User: The target is the chemotaxis protein CheW from Chloroflexales.

Target sequence: MSNTEATTSDIIVTFRIGRQYYALPLDAVSQVVRLPDLTDIAGATATLAGMLNLRGTFLPVIDGHALMGVTSGYALDSSILVIALDGAPALGLLADEVDAVEQIPATGISELINSAPFVSGIMRDSERSVILLDPRILHMSIADSR

Starting binder: MDEEIWRELDRILEENDEYSLDKIKEFFEEHKDELDEDFANELVRRLMNHFFFVYKGQDLWELKKFLKKFLKFIEKFLAEKQ

Folding the sequences together gives this model.
């Protein structure tokens, strides 16, 4: 009956932006770096926090607060999740806290109606809800913000 | 029942960062007769979080390779146990 093999595609990294928890597939996260590594660069948009120099490769970093409509500032121990597409780092996402690594539960993921295009679903349990993000659609949102 | 086993795992993970994988393999072999789906899920959860937070500042490629192999092994082992 089960055709499902365990893969890292069933694993998510949870993180917090403001008071809401979000997730990305672990397969899409290549690294987590700290906020002080950002460089402000001309060409920033409303949702672009700056550029990250990752060993000589400059990546745009989305401001998670701006993206999600949160108005508070960031603490020094805030984190940037480096997101890889097609095996290469492509962007960062600035978040307040990286929370945990989890396997997706069997009862899984529901659709979140009337959500932003980069939302791929929601997981709920008795303690909280977690909004799943599509890393490829999130990356496309940077190009559109030009 | 399971509390002492998890304390043993925590000790392994705290004491031996560089070569913890060998001790984790020994831990698994020592306790494999006790392994059911709930035990396996908790083991995987603990290992994923430990290694992710230890290594997240570096390229996570090796962690992902380890997890893929380990998850396949656990799934196969559970299927064979019934």
């Amino acid at each position: 009956m089960s055709n499902t093999e365990a893969t890292t595609s069933d694993i998510i990294v949870t993180f917090r932006i403001g008071r809401q928890y979000y997730a990305l597939p672990l397969d899409a996260v290549s690294q987590v770096v700290r906020l002080p590594d950002l460089t402000d660069i001309a060409g920033a948009t409303a949702t672009l926090a700056g550029m990250l120099n990752l060993r000589g490769t400059f990546l745009p970093v989305i401001d998670g607060h701006a993206l999600m409509g949160v108005t508070s500032g960031y603490a020094l121990d805030s984190s940037i999740l480096v997101i890889a597409l097609d095996g290469a780092p492509a962007l960062g996402l600035l978040a307040d806290e990286v929370d945990a690594v989890e396997q997706i539960p069997a009862t899984g993921i529901s659709e979140l109606i009337n959500s932003a295009p980069f939302v791929s679903g929601i997981m709920r349990d008795s303690e909280r809800s977690v909004i799943l993000l599509d890393p490829r659609i999130l990356h496309m949102s940077i190009a559109d913000s030009r | 029942m399971d509390e002492e086993i998890w304390r043993e795992l925590d000790r392994i993970l705290e004491e031996n960062d560089e070569y913890s994988l060998d001790k984790i393999k020994e831990f698994f072999e020592e306790h494999k007769d006790e392994l059911d789906e709930d035990f396996a899920n908790e083991l995987v959860r603990r290992l994923m979080n430990h290694f992710f937070f230890v290594y997240k500042g570096q390229d996570l490629w090796e962690l992902k390779k380890f997890l893929k192999k380990f998850l396949k092994f656990i799934e196969k082992f559970l299927a064979e146990k019934q």

All structures and binding changes here are computed, not measured in the lab.

The first design swaps binder Phe52 to Leu, Lys56 to Arg and Glu75 to Tyr. Phe52 rests on target Val13, Leu26, Val98 and Val101, Lys56 pairs backbones with target Val32, and Glu75 has no steady partner. What does this do to the complex's strength?

Advisor: It sharply weakens predicted binding, leaving no reliable placement for the binder. No single swap can be blamed, and the start remains the current lead.

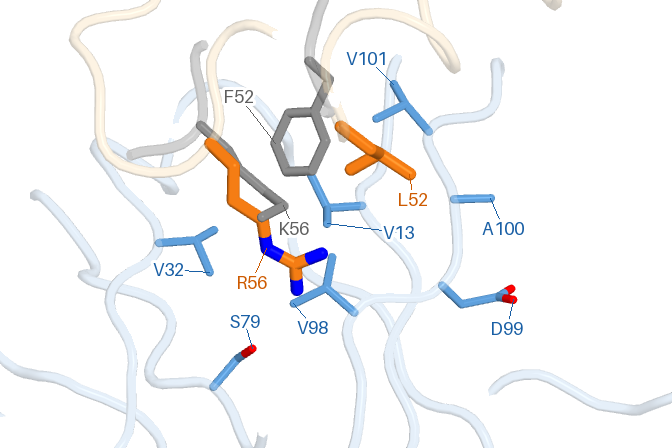
Phe52 to Leu and Lys56 to Arg on the earlier pose, with old side chains gray, new ones orange and target residues, including Val32 and Val101, blue. The close-ups each come from a single predicted structure, whose polar contacts are dashed; the text follows the consensus of the predictions, so the two can differ.

User: What would you expect from Phe53 to His, Lys56 to Phe, Leu60 to Tyr and Leu67 to Lys? Phe53 covers target Val98 through Ala100, Leu60 meets target Val29 and Ser30, and Leu67 touches target Ile11.

Advisor: Expect much weaker binding, with no dependable pose. A charge beside the target's nonpolar Ile11 may contribute.

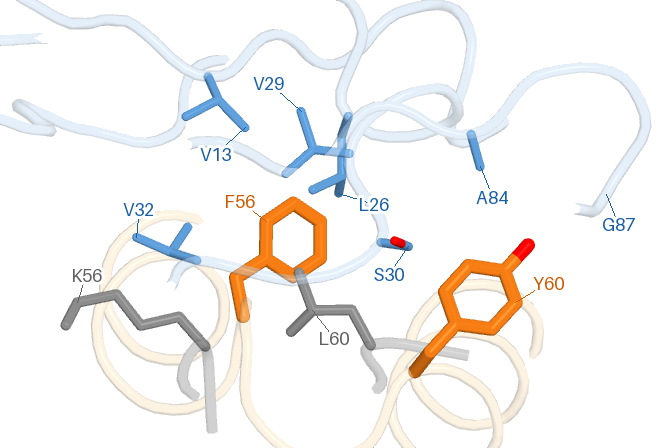
Leu60 to Tyr and Lys56 to Phe on the earlier pose, near target Ser30 and Val32.

User: Do Met48 to Gln, Phe53 to Tyr and Lys72 to Trp strengthen binding? Met48 lies against target Ile11 and Val101 through Gln103, while Lys72 grazes target Ala6.

Advisor: No, predicted binding falls steeply and the placement is uncertain. Polar glutamine may suit the target's Ile11 and Val101 less well than methionine.

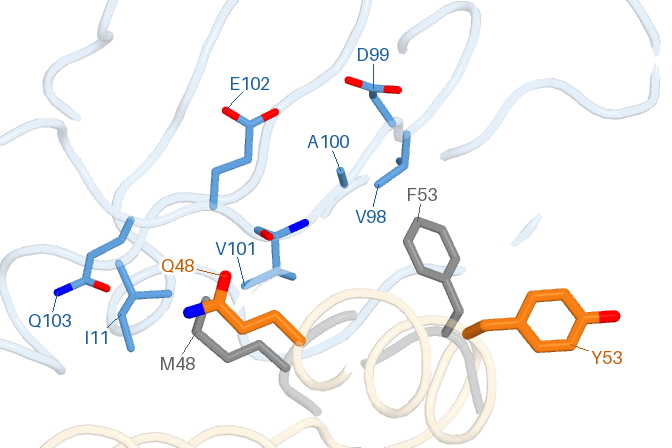
Met48 to Gln and Phe53 to Tyr near target Ile11, Val98 and Val101.

User: What do Asn49 to His, Phe52 to Asp, Lys56 to Ile and Leu71 to Met do? Asn49 hydrogen-bonds to the target's Val101 backbone, and Leu71 touches its Ile11.

Advisor: They greatly weaken the modelled complex, which has no clear arrangement. Burying aspartate among the target's valines is probably costly.

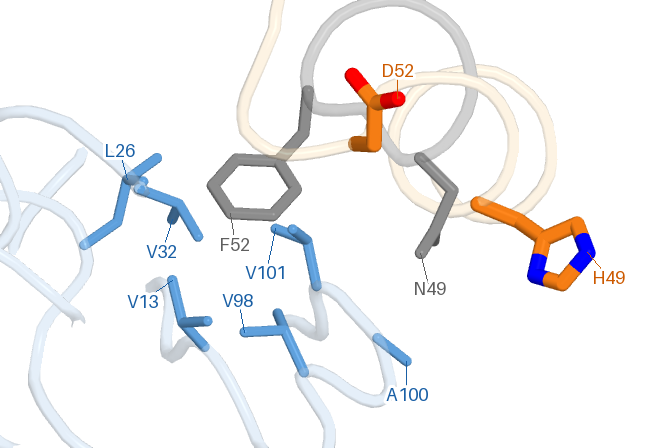
Phe52 to Asp and Asn49 to His on the earlier pose, near target Val98 and Val101.

User: What should follow from Lys56 to Met, Gln58 to Lys, Lys64 to Met and Lys72 to Asn? Gln58 brushes target Ser30 and Gln31, and Lys64 hydrogen-bonds to the target backbone at Leu26, Asp27 and Val29.

Advisor: Expect far weaker binding and no settled pose. Methionine cannot replace the hydrogen bonds of Lys64's amino group, a plausible cause.

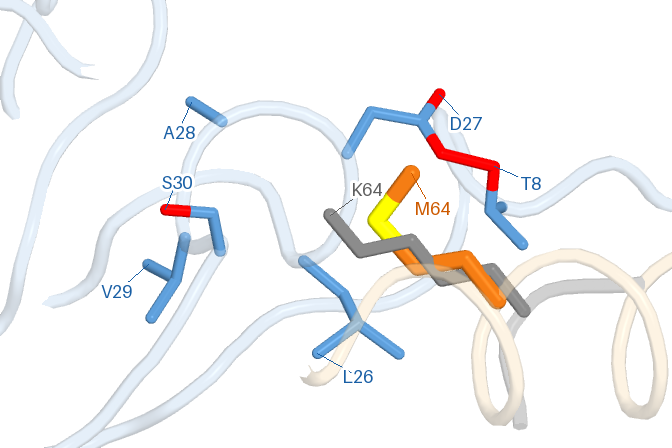
Lys64 to Met near target Leu26, Asp27 and Val29.

User: Do Lys56 to Leu, Leu67 to Tyr, Leu71 to Glu and Glu75 to Gln beat the current lead? Both original leucines touch target Ile11.

Advisor: No, predicted binding is much weaker, without a trustworthy pose. Target Ile11 may prefer nonpolar neighbors.

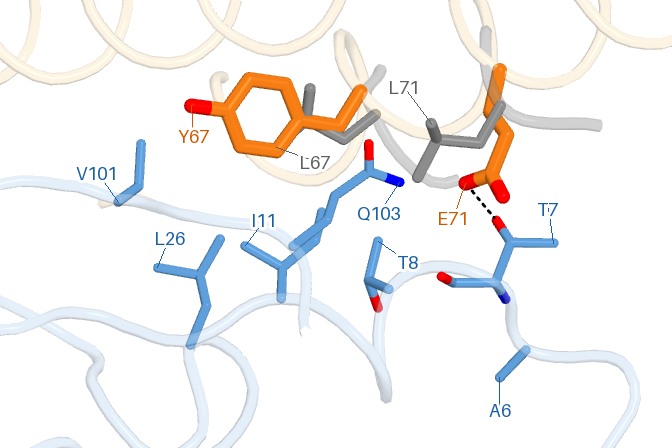
Leu71 to Glu and Leu67 to Tyr near target Ile11 and Leu26.

User: What happens with Val44 to Ile, Phe52 to Val, Gln58 to Glu and Glu75 to Tyr? Val44 only skims target Gln103.

Advisor: Predicted binding drops heavily. There are no reliable contacts to explain why.

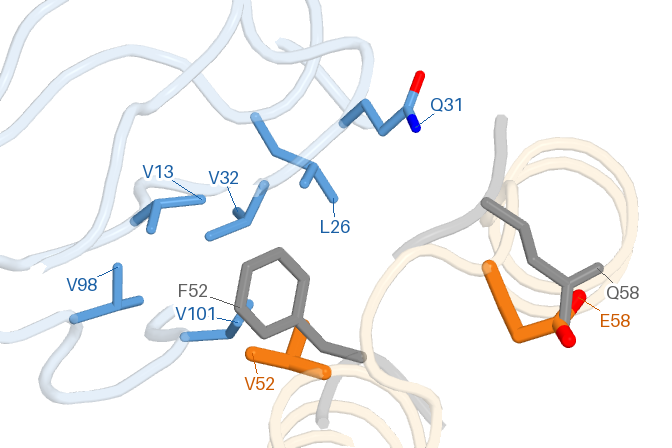
Phe52 to Val and Gln58 to Glu on the earlier pose, near target Gln31 and Val101.

User: What would you expect from Asn41 to Arg, Arg45 to Lys, Lys56 to Met and Leu71 to Ile? The first two lack steady contacts, and the others meet target Val32 and Ile11, respectively.

Advisor: Expect stronger binding, probably, so all four swaps enter the current lead. Met56 and Ile71 keep the old contacts, while Arg41 and Lys45 find no steady partner, leaving the gain unexplained.

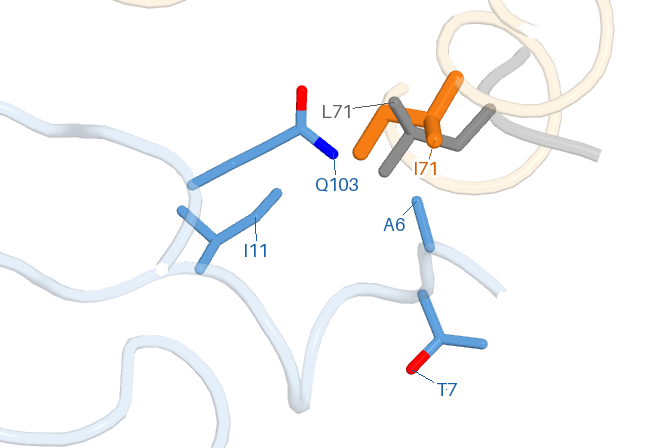
Leu71 to Ile near target Ile11 and Gln103.

User: Do Asn49 to Gln, Phe53 to Val, Leu60 to Phe and Lys64 to Leu improve on that? The first pair contacts target Val98 through Val101, and the second target Leu26, Asp27 and Val29 through Gln31.

Advisor: No, modelled binding weakens greatly and the pose is unresolved. Losing Lys64's hydrogen bonds is again a suspect.

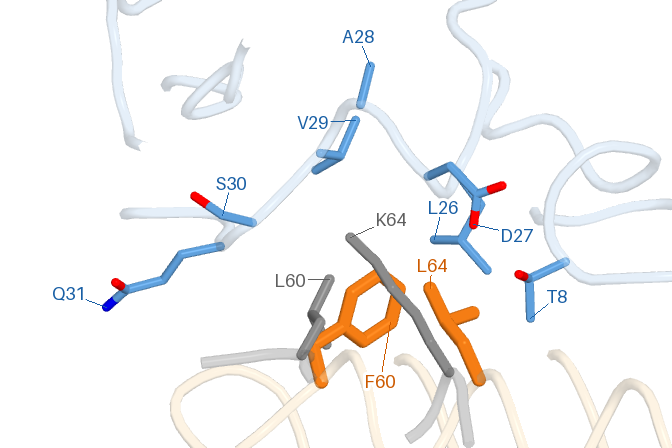
Lys64 to Leu and Leu60 to Phe on the earlier pose, near target Leu26 and Ser30.

User: What do Phe52 to Trp, Phe53 to Tyr and Met56 to Thr do? The rings cover the patch around target Val98, and Met56 meets target Val32.

Advisor: They severely weaken predicted binding, with no clear docking position. The larger rings may crowd the patch.

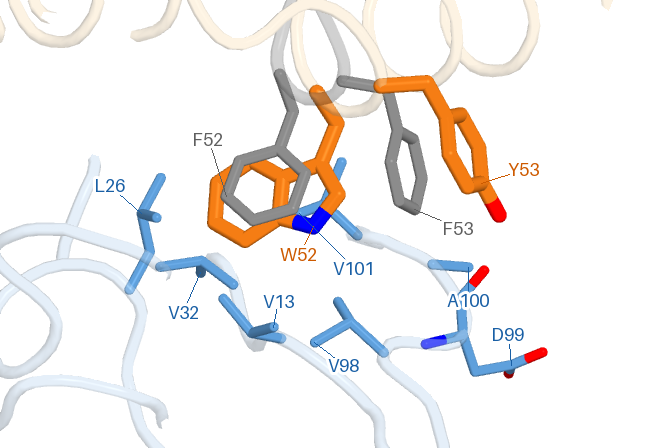
Phe52 to Trp and Phe53 to Tyr on the earlier pose, near target Val98 and Val101.

User: What would you expect from Phe52 to Tyr and Phe53 to Leu on that same patch, plus Glu75 to Val, where there is no steady contact?

Advisor: Expect much weaker binding. The pose is uncertain, though tyrosine's hydroxyl may fit poorly among nonpolar side chains.

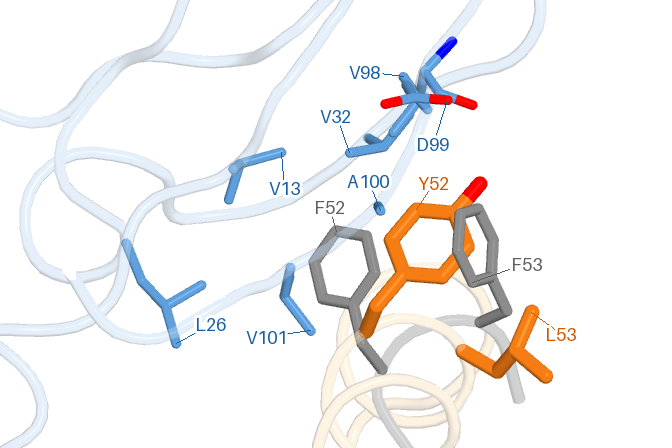
Phe52 to Tyr and Phe53 to Leu on the earlier pose, near target Val13 and Val98.

User: Do Asn49 to Thr, Phe52 to Val and Leu67 to Phe bring stronger binding? Asn49 meets target Ala100 and Val101, Phe52 the nonpolar patch, and Leu67 target Ile11.

Advisor: Yes, predicted binding strengthens, making this design the current lead. Thr49 keeps the hydrogen bond to the target's Val101 backbone, Val52 touches only that valine, and Phe67 leans on target Leu26. Arg41 now bonds to the target backbone at Gln103 and Ile104, and Lys45 reaches target Glu102, while Met48 and Phe53 lose some contacts.

The binder may be settling differently. Val52 also appeared in a design that fared badly, so its value may depend on its neighbors.

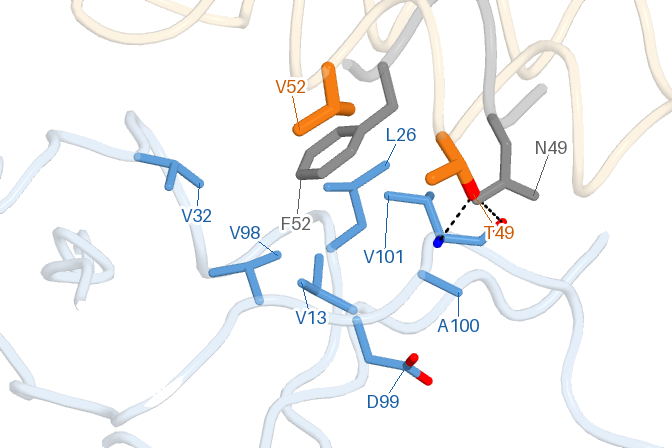
Phe52 to Val and Asn49 to Thr near target Ala100 and Val101.

User: What do Glu42 to Arg, Tyr55 to His and Lys64 to Tyr do? Only Lys64 has steady contacts, with target Leu26, Asp27 and Val29.

Advisor: They weaken predicted binding. Tyr64 bonds to the target backbone at Leu26 and Val29 but misses Asp27. Binder Lys68 loses its salt bridge to that aspartate, and Arg41 its bonds to the target backbone. New contacts, including a salt bridge from Lys45 to target Glu102, apparently fail to compensate.

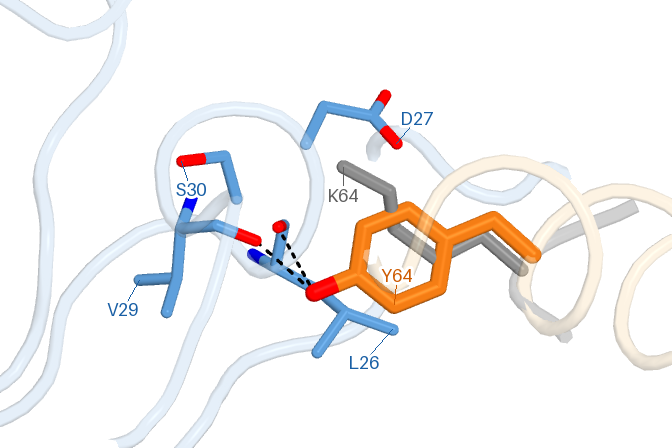
Lys64 to Tyr near target Leu26, Asp27 and Val29.

User: What should I expect from Arg41 to Lys, Phe67 to Leu and Lys68 to Leu? Arg41 holds target Gln103 and Ile104, Phe67 target Leu26, and Lys68 target Asp27.

Advisor: Expect far weaker binding, with no dependable placement. Leucine cannot form the salt bridge, and lysine may not reproduce arginine's hydrogen bonds.

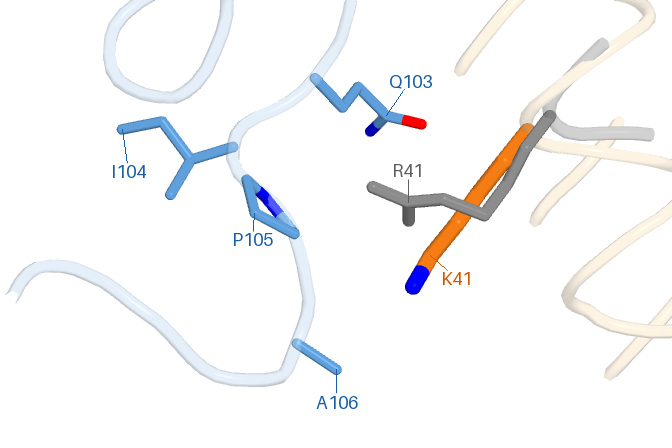
Arg41 to Lys near target Gln103 and Ile104.

User: Do Arg41 to Ile, Leu60 to Phe, Lys64 to Arg and Glu75 to Asp beat the current lead? Arg41 and Lys64 bond to the target backbone, Leu60 meets target Ser30 and Gln31, and Glu75 grazes target Gln103.

Advisor: No, predicted binding is much weaker, even though Phe60 additionally touches target Leu26, Val29 and Val32. Ile41 and Asp75 have no steady partners, and Arg64 lacks the bond to the target's Asp27 backbone. The lost hydrogen bonds may outweigh the added packing.

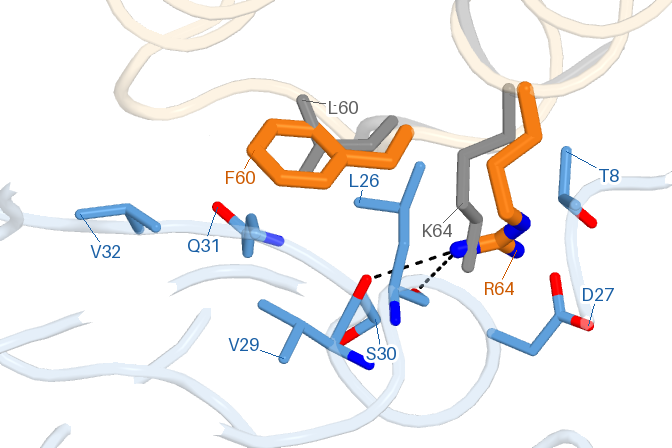
Leu60 to Phe and Lys64 to Arg near target Leu26, Val29 and Ser30.

User: What do Ser20 to Asn, His31 to Asn and Phe53 to Lys do? Of these binder residues, only Phe53 steadily touches the target, at Val98.

Advisor: Nothing notable is predicted, so the current lead stays. Lys53 hydrogen-bonds to the target's Asp99 backbone, perhaps offsetting the lost ring, while Met56 loses touch with target Val33.

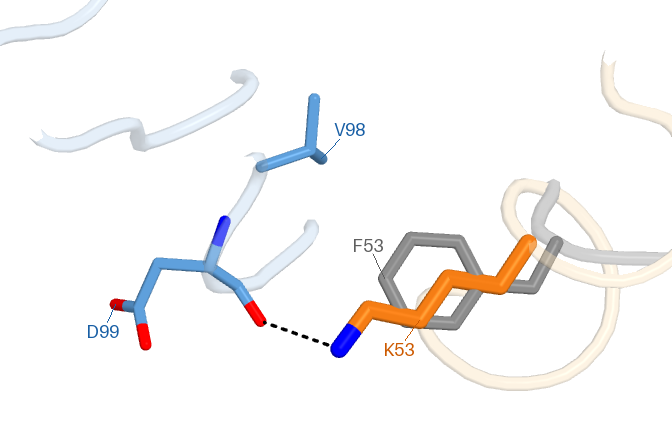
Phe53 to Lys near target Val98 and Asp99.

User: What would you expect from Arg41 to Asn, Lys64 to Met, Lys68 to Glu and Glu75 to Asn? Both lysines engage target Asp27, and the other two lie by target Gln103.

Advisor: Expect much weaker binding and no reliable pose. Lys64's hydrogen bonds cannot form, and Glu68 probably repels target Asp27.

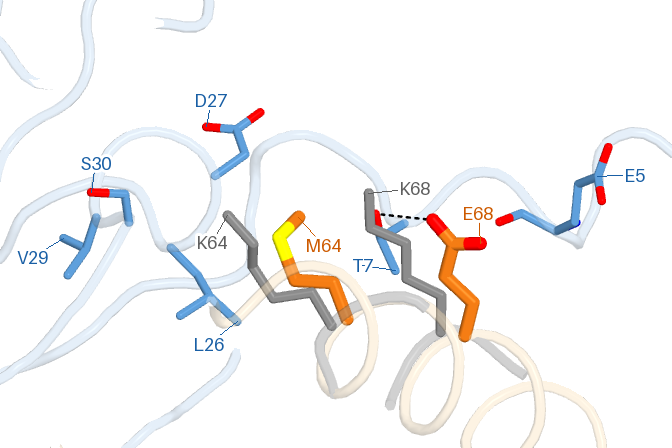
Lys64 to Met and Lys68 to Glu near target Leu26 and Asp27.

User: Which design is best overall?

Advisor: The one combining Asn41 to Arg, Arg45 to Lys, Asn49 to Thr, Phe52 to Val, Lys56 to Met, Leu67 to Phe and Leu71 to Ile. It is predicted to bind far better than the start, with a confidently modelled interface.

Final sequence: MDEEIWRELDRILEENDEYSLDKIKEFFEEHKDELDEDFARELVKRLMTHFVFVYMGQDLWELKKFFKKFIKFIEKFLAEKQ

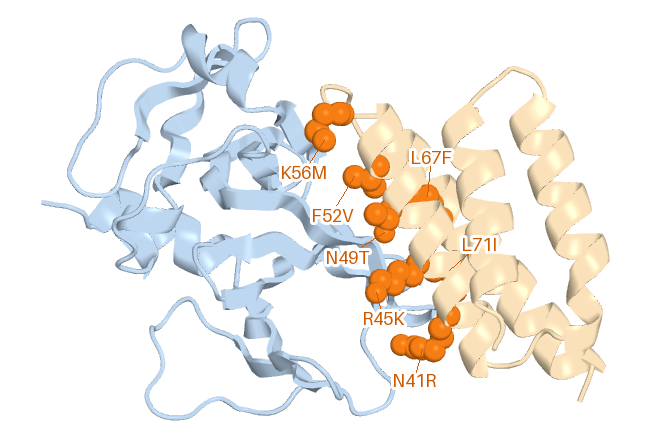
The final complex, with the target pale blue, the binder pale orange and side chains changed from the start as orange spheres.

User: What does this target want from a binder?

Advisor: The predictions favor a nonpolar center, with binder Met48, Val52, Phe67 and Ile71 covering target Ile11, Leu26 and Val101. Alongside, binder Met56 and Leu60 lie against the target strand from Ser30 to Arg34, with Gly57 and Leu60 pairing with its backbone.

They also favor hydrogen-bond donors aimed at the target backbone: Lys64 at Leu26, Asp27 and Val29, Thr49 at Val101, and Arg41 at Gln103 and Ile104. Binder Lys68 supplies a positive charge for target Asp27, while position 53 accepts phenylalanine or lysine in this setting.

They disfavor replacing binder Lys64, placing aromatics at 60, putting charged or polar residues at 48, 52, 67 or 71, and giving up Arg41 or Lys68 once engaged. Because every design changes several residues together, these individual preferences remain inferences.